Target, Lin1244/Lin1753 domain-containing protein from Bacteroidales: MKKDAFYFPHDSNAKDDPKCVLLIDQLGCEGYGIYWILIEILREQPEYSYPIALLPSLAKRYGTTAKKFEDVIFKYCLFKIVDTSKGKYFYSNSLIDHICNQRNRLK

Starting design, a nanobody numbered sequentially along its chain: QVQLQESGGGLVQAGGSLRLTCALSERTASPVILGWFRQPPGKEREFVASLLTWIGGTHYTDSVKGRFTISRDNAENTLYLQMNSLKTEDTAVYYCAAADSSEYERPEAYDYWGQGTQVTVSS

Predicted starting complex, target first:
């Protein structure tokens, strides 16, 4: 087990990404923390995607507002919304691409 | 890895329908995204629709929402584009494409392309 420094899967230049710079400028460290919480949650999902309808419950679990979660998901172009037969889901391009690269490398 | 061949194009009157078919000759892992693009006369190739294979979700360019439907037959390795309520502005060469990344809108993100099928909508 190893948790010494913050380790998380993201683009190698995430801190320099204008979308992340804007997020930090407007929502501070809490916004950036919410971003990585969302990435970790998506990583745990079988399809690496999560229902928009469950955001209020999710925000309550992490002690913040549904609005802050929604702002991070909708306002900074860090996530994409997709229509599925089960409703609207969000996902992260960087996470999906990372997972696909891992699978292609192992094959 | 993936070879793509479009079919089903042709001449149709405005208000009509066409179904485009893209046969995928798959030999290895499934692509991350499947998409349709079009190139109108004298213009650059533009995004039409995509299917995100990991979740079965779809994206459409605004001008075709409600009129076009992207779908896939998993058993036949075939991608479809059902085009209803066709307009003269839909005249273009239509291309199917596939990518091993999740960027669905930019043609540069797609690794594999078909040769195209002409769709012509007359008024």
């Amino acid at each position: 087990m190893k948790k010494d420094a913050f380790y998380f899967p993201h683009d190698s230049n995430a801190k320099d990404d204008p979308k992340c710079v804007l997020l930090i400028d407007q929502l501070g460290c809490e916004g950036y923390g919410i971003y990585w919480i969302l990435i970790e949650i998506l990583r745990e999902q079988p399809e690496y995607s999560y229902p928009i309808a469950l955001l209020p419950s999710l925000a309550k679990r992490y002690g913040t507002t549904a609005k802050k979660f929604e702002d991070v998901i909708f306002k900074y172009c860090l996530f994409k919304i997709v229509d599925t037969s089960k409703g609207k889901y969000f996902y992260s391009n960087s996470l999906i691409d990372h997972i696909c690269n891992q699978r292609n490398r192992l094959k | 890895q993936v070879q793509l061949q479009e079919s089903g194009g042709g001449l149709v009157q405005a208000g009509g329908s066409l179904r485009l078919t893209c046969a995928l000759s798959e030999r290895t892992a499934s692509p991350v995204i499947l998409g349709w693009f079009r190139q109108p006369p004298g213009k650059e190739r533009e995004f039409v629709a995509s299917l995100l294979t990991w979740i079965g979700g779809t994206h459409y360019t605004d001008s075709v929402k409600g009129r076009f439907t992207i779908s896939r037959d998993n058993a036949e390795n075939t991608l479809y584009l059902q085009m209803n309520s066709l307009k003269t502005e839909d005249t273009a060469v239509y291309y199917c494409a596939a990518a091993d990344s999740s960027e669905y809108e930019r043609p540069e993100a797609y690794d594999y392309w078909g040769q195209g099928t002409q769709v012509t909508v007359s008024s």

Structures and binding changes alike are computed here, the latter from how a structure prediction model rates the interface; nothing has been measured in a lab.

### Trial 1: positions 59 and 102

The edits are His59 to Val in CDR2 and Ser102 to Gly in CDR3. Computed binding stays about level, so the baseline is still the starting design. His59 packs against the target's Val82, and Val59 does the same. Ser102 hydrogen-bonds to the target's Asn93 and Asp97 and packs on Ile96. Gly102 has no side chain to do this, but its backbone bonds to Tyr91 and Asn93, which may offset the loss.

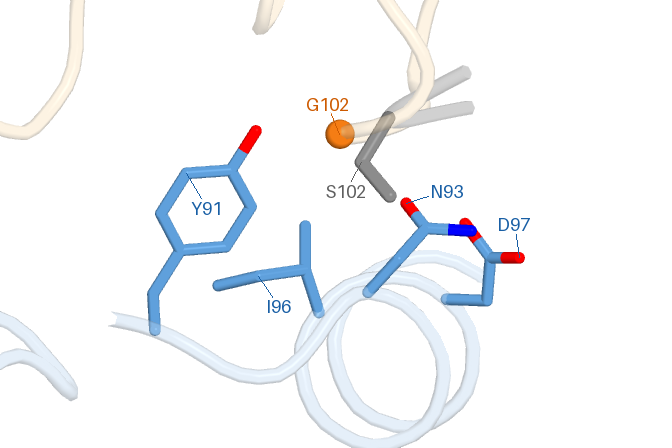
Close-up of Ser102 to Gly, with the old side chain gray, the new residue orange and the target's Tyr91, Asn93, Ile96 and Asp97 blue. Here and below, any dashes link polar atoms that lie close in one sampled model; a bond that most other predictions lack is treated as absent in the text.

### Trial 2: positions 32 and 102

The edits are Val32 to Trp in CDR1 and, again, Ser102 to Gly. The pair is predicted to bind better and becomes the baseline. Val32 reaches only the target's Cys100; Trp32 packs on Tyr48, Ile96, Ile99, Cys100 and Arg103. Gly102 makes the same backbone bonds as in trial 1, where it brought no gain alongside Val59. That points to the large aromatic side chain as the likelier source of the improvement, though Trp32 is not tested alone.

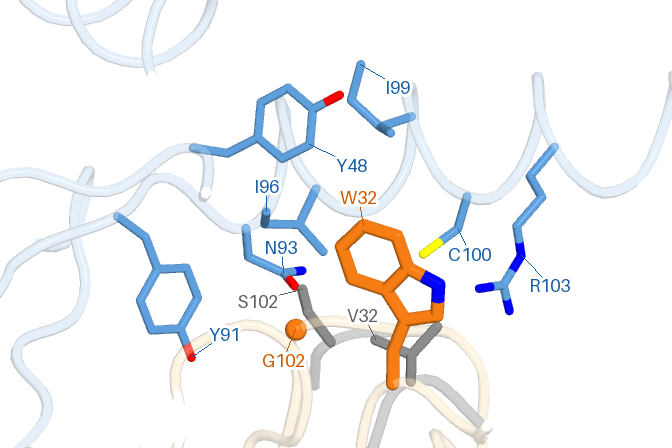
Close-up of Val32 to Trp and Ser102 to Gly, with the target's Tyr48, Tyr91, Asn93, Ile96, Ile99, Cys100 and Arg103.

### Trial 3: positions 57 and 104

The edits are Gly57 to Ala in CDR2 and Tyr104 to Phe in CDR3. Together they are predicted to destabilize the complex severely, and the baseline stays. Gly57 lies lightly against the target's Val82, Asp83 and Thr84, while Tyr104 packs on Lys80. The model cannot place either new residue with confidence, so the contacts do not show which edit does the harm.

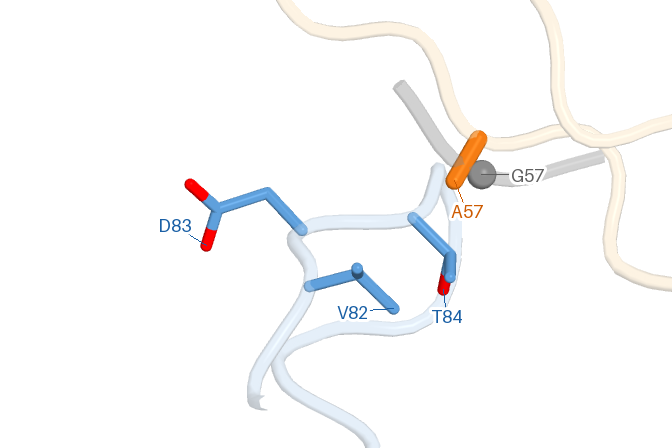
Close-up of Gly57 to Ala beside the target's Val82, Asp83 and Thr84.

### Trial 4: position 57

The edit is Gly57 to Ser. It is computed to be very unfavorable, and the baseline is kept. This time the change stands alone, so the loss belongs to it, at least in this baseline. Serine is small and polar, and Gly57 made only slight contact with Val82, Asp83 and Thr84. With no reliable placement for Ser57, the contacts leave so large a drop unexplained.

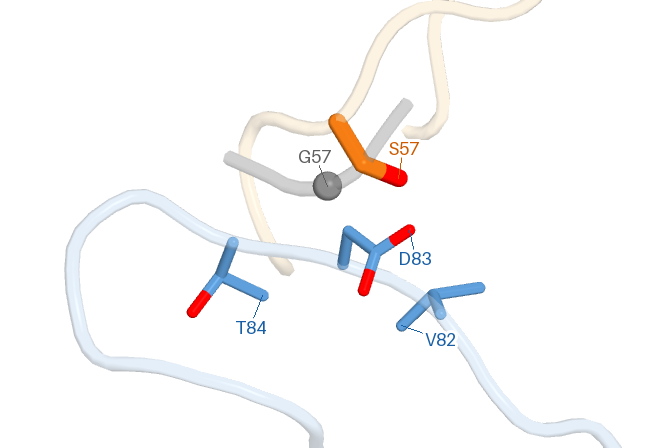
Close-up of Gly57 to Ser beside the target's Val82, Asp83 and Thr84.

### Trial 5: positions 100 to 103

Four neighboring CDR3 edits come together: Asp100 to Phe, Ser101 to Tyr, Gly102 to Ser and Glu103 to Met. Computed binding goes down sharply, and the baseline does not move. Before the change, Asp100 packs on the target's Cys100, Ser101 hydrogen-bonds to Asp97, the backbone of Gly102 bonds to Tyr91 and Asn93, and Glu103 forms a salt bridge with Lys80. None of the replacements settles into a trustworthy position. Met103 carries no charge to pair with Lys80, which may contribute, but the four effects cannot be separated.

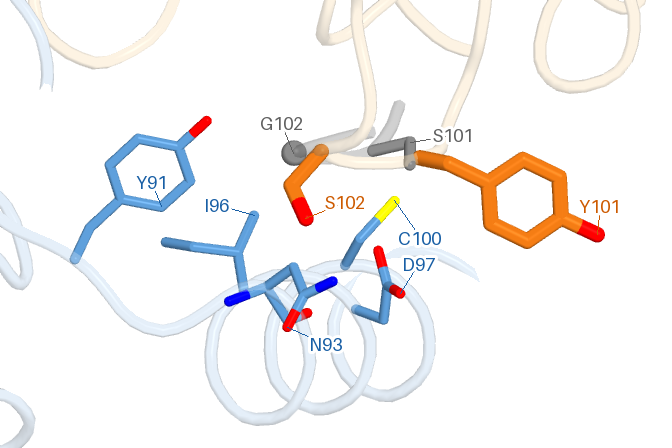
Close-up of Ser101 to Tyr and Gly102 to Ser, with the target's Tyr91, Asn93, Ile96, Asp97 and Cys100.

### Trial 6: position 102

The edit is Gly102 to Thr. It is predicted to bind far worse, so the baseline remains. Thr102 actually gains contacts: hydrogen bonds to the target's Asn93 and Asp97, and packing on Asn93 and Ile96. Elsewhere, Leu52 loses its packing on Val82, Ser101 its bond to Asp97, and Glu103 its salt bridge with Lys80. Threonine is bulkier than glycine or the original serine, and that extra size may push neighboring contacts out of place.

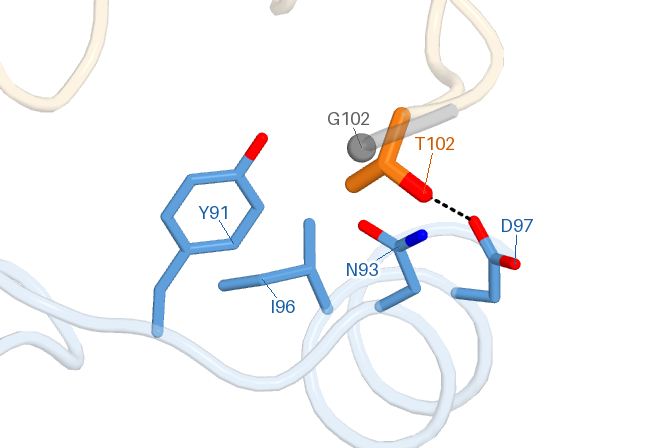
Close-up of Gly102 to Thr, with the target's Tyr91, Asn93, Ile96 and Asp97.

### Trial 7: position 57

The edit is Gly57 to Leu. The complex is predicted to be strongly destabilized, and the baseline holds. Glycine only grazes Val82, Asp83 and Thr84 on the target; leucine brings a sizeable greasy side chain to the same spot, and the model finds no dependable position for it. Crowding is a plausible reason, though without a clear pose it stays a guess.

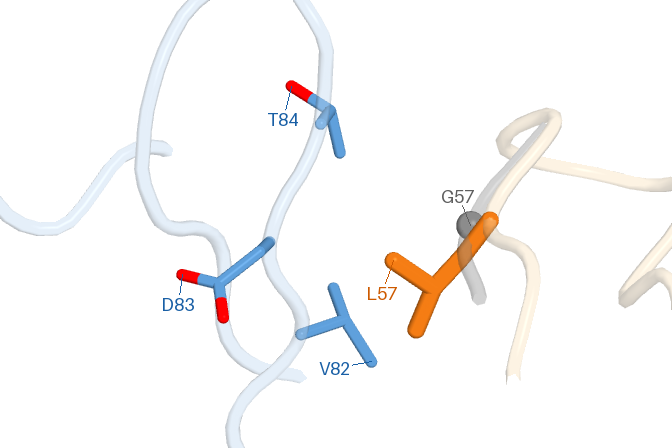
Close-up of Gly57 to Leu beside the target's Val82, Asp83 and Thr84.

### Trial 8: positions 55 and 101

The edits are Ile55 to Thr in CDR2 and Ser101 to Gly in CDR3. The pair is computed to be highly unfavorable, leaving the baseline as it was. Ile55 packs on the target's Glu47 and Val82, and Ser101 hydrogen-bonds to Asp97. Thr55 is more polar than isoleucine and probably a poorer partner for Val82. Neither new residue is confidently placed, and the two losses cannot be told apart.

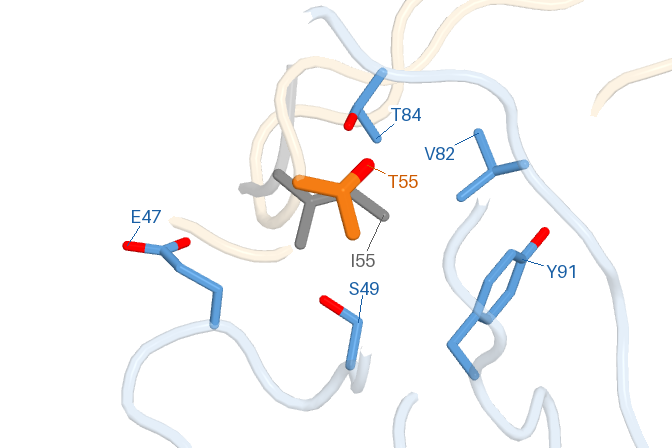
Close-up of Ile55 to Thr, with the target's Glu47, Ser49, Val82, Thr84 and Tyr91.

### Trial 9: positions 32, 56, 101 and 103

The edits are Trp32 to Asp, Gly56 to Pro, Ser101 to Ile and Glu103 to Asp. Computed binding falls steeply, and the baseline carries on unchanged. Trp32 covers Tyr48, Ile96, Ile99, Cys100 and Arg103 on the target; Gly56 touches Asp83 and Thr84 only lightly. A small charged residue is a poor chemical match for the isoleucines that Trp32 covers, a likely part of the problem. The new residues have no reliable pose, so the blame stays shared.

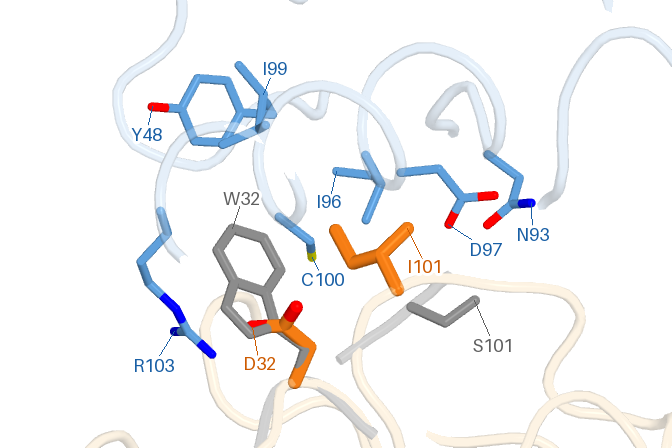
Close-up of Trp32 to Asp and Ser101 to Ile, the variant laid onto the earlier design's pose, with the target's Tyr48, Asn93, Ile96, Asp97, Ile99, Cys100 and Arg103.

### Trial 10: position 58

The edit is Thr58 to Ile in CDR2. Predicted binding is essentially unchanged, and the baseline stays in place. Thr58 shares a backbone-to-backbone hydrogen bond with the target's Asp83. Ile58 loses it and only brushes Val82 and Asp83. That bond therefore seems to count for little in the prediction.

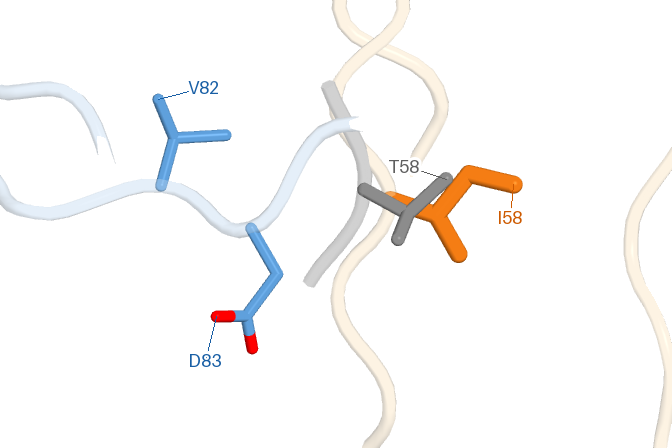
Close-up of Thr58 to Ile beside the target's Val82 and Asp83.

### Trial 11: positions 32 and 103

The edits are Trp32 to Phe and Glu103 to Ser. The complex is computed to be much less stable, and the baseline is retained. Phe32 keeps the packing on Ile96, Ile99, Cys100 and Arg103 but loses Tyr48. Ser103 has no charge, so the salt bridge with the target's Lys80 disappears, and Tyr104 stops packing on that lysine too. Losing the charge pair may matter more than trimming the aromatic ring, but the trial does not isolate either.

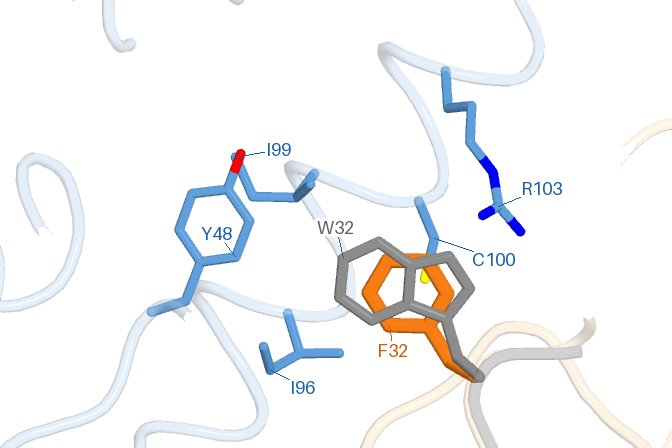
Close-up of Trp32 to Phe, with the target's Tyr48, Ile96, Ile99, Cys100 and Arg103.

### Trial 12: position 55

The edit is Ile55 to Val. It is predicted to bind worse, a plain loss rather than a collapse, and the baseline stands. Ile55 packs on Glu47 and Val82; Val55 merely skims Glu47, Ser49, Val82 and Thr84. The side chain is still greasy but shorter, which probably weakens its hold. The salt bridge between Glu103 and the target's Lys80 also goes missing.

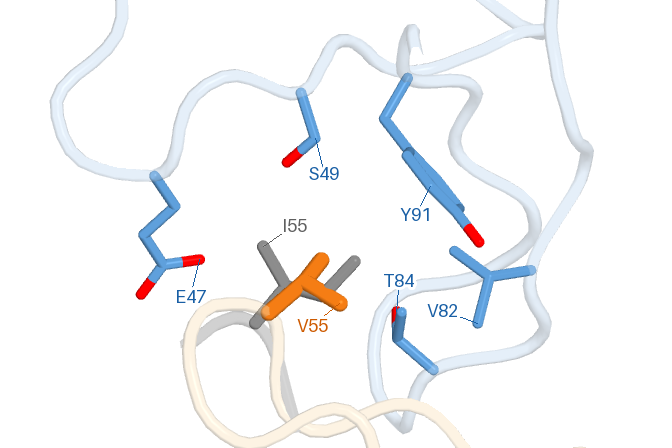
Close-up of Ile55 to Val, with the target's Glu47, Ser49, Val82, Thr84 and Tyr91.

### Trial 13: positions 52, 55, 56 and 103

The edits are Leu52 to Tyr, Ile55 to Leu and Gly56 to Leu in CDR2, with Glu103 to Arg in CDR3. As a group they are predicted to bind far worse, and the baseline is not replaced. Leu52 packs on the target's Val82 and Tyr91 beforehand; afterward no edited residue has a confident position. Arg103 puts a positive charge where Glu103 had paired with the positive Lys80, so repulsion is a fair suspicion, but only one among four changes.

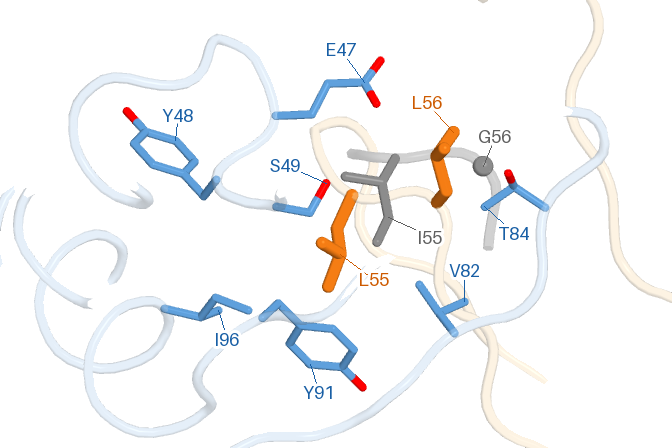
Close-up of Ile55 to Leu and Gly56 to Leu, with the target's Glu47, Tyr48, Ser49, Val82, Thr84, Tyr91 and Ile96.

### Trial 14: positions 57, 58, 100 and 104

The edits are Gly57 to Arg, Thr58 to Asp, Asp100 to Gly and Tyr104 to Trp. Computed binding drops heavily, and the baseline persists. Thr58 sits next to the target's Asp83, so Asp58 may set two negative charges against each other. Asp100 and Tyr104 had packed on Cys100 and Lys80. The model is unsure where all four replacements go, and no single one can be held responsible.

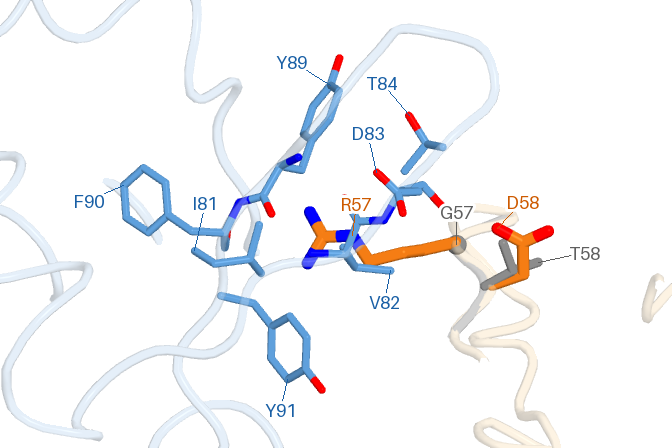
Close-up of Gly57 to Arg and Thr58 to Asp, the variant laid onto the earlier design's pose, with the target's Ile81, Val82, Asp83, Thr84, Tyr89, Phe90 and Tyr91.

### Trial 15: position 32

The edit is Trp32 to Asp, now by itself. It is computed to be very unfavorable, and the baseline is unaltered. Asp32 keeps no lasting contact with the target. Nearby Ala29 and Ser30 pick up contacts with Arg103, but Asp100, Ser101 and Gly102 lose some of theirs. A small, charged side chain cannot replace a broad aromatic one over Ile96 and Ile99, the probable reason for the loss.

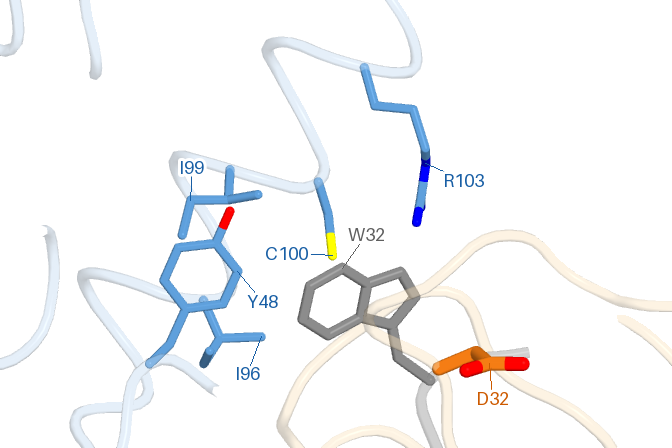
Close-up of Trp32 to Asp, with the target's Tyr48, Ile96, Ile99, Cys100 and Arg103.

### Trial 16: position 54

The edit is Trp54 to Leu in CDR2. It is predicted to destabilize the complex greatly, so the baseline endures. The side chain of Trp54 hydrogen-bonds to the backbone of the target's Glu47 and packs on Glu47, Tyr91 and Ile96. Leucine is greasy too, but it is smaller and cannot hydrogen-bond through its side chain, which likely explains much of the drop. Its own pose is uncertain.

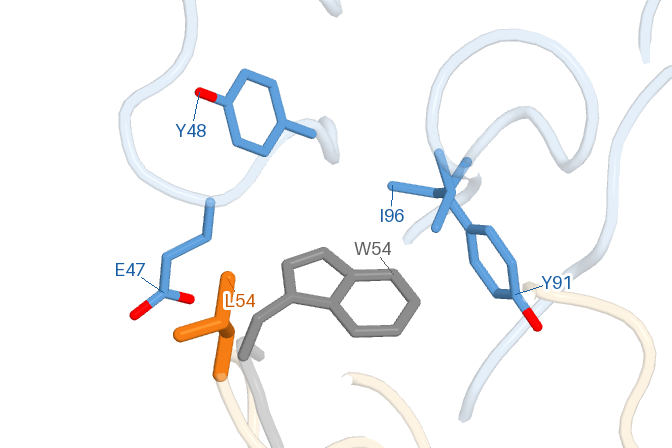
Close-up of Trp54 to Leu, with the target's Glu47, Tyr48, Tyr91 and Ile96.

### Trial 17: position 59

The edit is His59 to Val, seen earlier in trial 1. Here it is predicted to bind better, and the design carrying it becomes the baseline. His59 hydrogen-bonds to the backbone of the target's Ile81 and packs on Val82; Val59 gives up the bond and keeps the packing. A greasy side chain may simply suit Val82 better than a polar one. The level result in trial 1, without Trp32, suggests that the benefit depends on its surroundings.

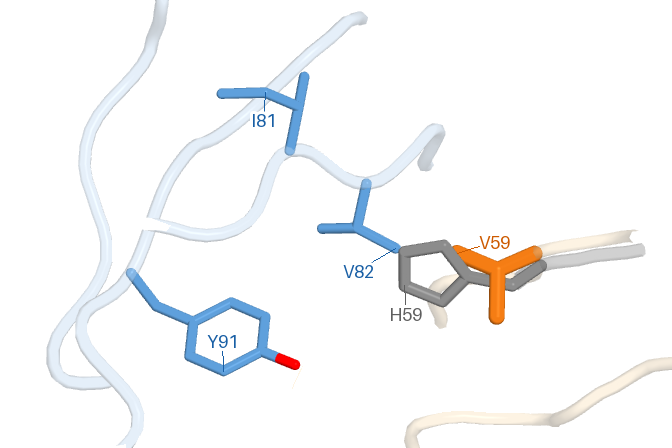
Close-up of His59 to Val, with the target's Ile81, Val82 and Tyr91.

### Trial 18: positions 28, 31, 55 and 57

The edits are Thr28 to Ala and Pro31 to Leu in CDR1, and Ile55 to Met and Gly57 to Ser in CDR2. Computed binding goes up, and this design becomes the baseline. Positions 28 and 31 have no steady target contact before or after. Met55 moves its packing from Glu47 and Val82 to Ser49 and Tyr91, while Ser57 lightly touches Val82 and Thr84. Hydrogen bonds from Thr58 to Asp83 and from Ser101 to Asp97 are lost. Met55 is long and greasy, which may help, but the contacts do not settle which edit earns the gain. Ser57, so costly alone in trial 4, is tolerated in this company.

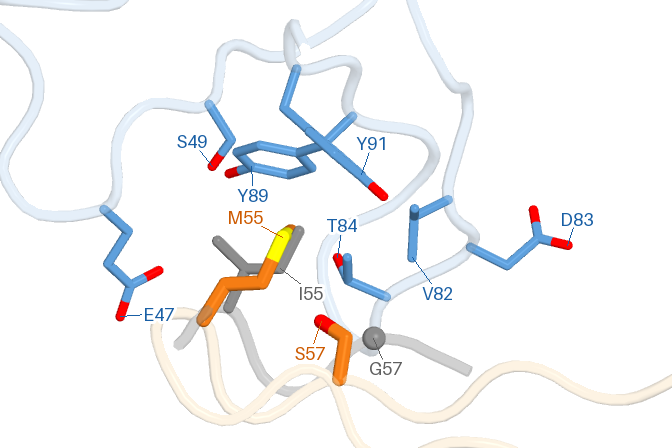
Close-up of Ile55 to Met and Gly57 to Ser, with the target's Glu47, Ser49, Val82, Asp83, Thr84, Tyr89 and Tyr91.

### The best design

The design from trial 18 is the overall best, and is predicted to bind far better than the starting one. It carries Ala28, Leu31, Trp32, Met55, Ser57, Val59 and Gly102.

Final design: QVQLQESGGGLVQAGGSLRLTCALSERAASLWILGWFRQPPGKEREFVASLLTWMGSTVYTDSVKGRFTISRDNAENTLYLQMNSLKTEDTAVYYCAAADSGEYERPEAYDYWGQGTQVTVSS

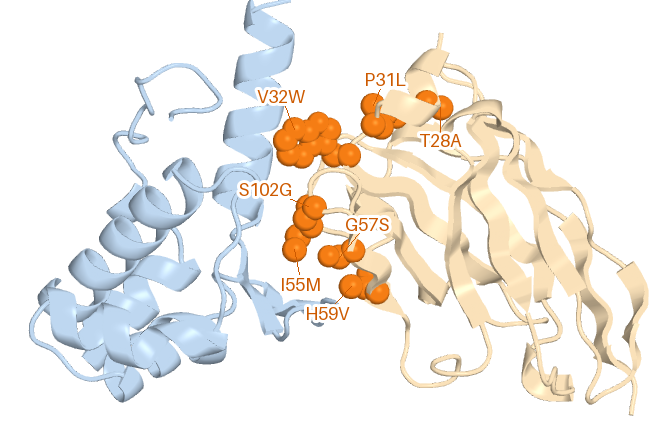
The whole final complex, with the target pale blue, the binder pale orange and the side chains that differ from the start shown as orange spheres.

### What this target wants from a binder

The predictions favor large aromatic side chains at two positions. Trp32 covers the target's Ile96, Ile99 and Cys100, and an aspartate there fails even alone; phenylalanine is tested only alongside the loss of Glu103, so its own merit is open. Trp54 spans Glu47, Tyr91 and Ile96, and leucine does not replace it.

Around the target's Val82 and Tyr91, greasy side chains are favored: Leu52, Val59 and a long residue at 55. Valine at 55 is predicted to be worse, while methionine appears only within a successful group.

In CDR3, the predictions favor a small residue at 102, where threonine is costly. They also favor keeping Glu103 opposite the target's Lys80, with Glu105 forming a salt bridge to the same lysine in the final design. Every edit at 103 fails, but always with companions, so that advice is likely rather than proven. Position 58 appears forgiving of isoleucine.

Position 57 calls for caution. Leucine and serine each fail alone there, yet serine is accepted in the final design, so it is best changed only together with its neighbors. The clearest things to avoid are a charge at 32, bulk at 57 or 102, and a shortened side chain at 54 or 55.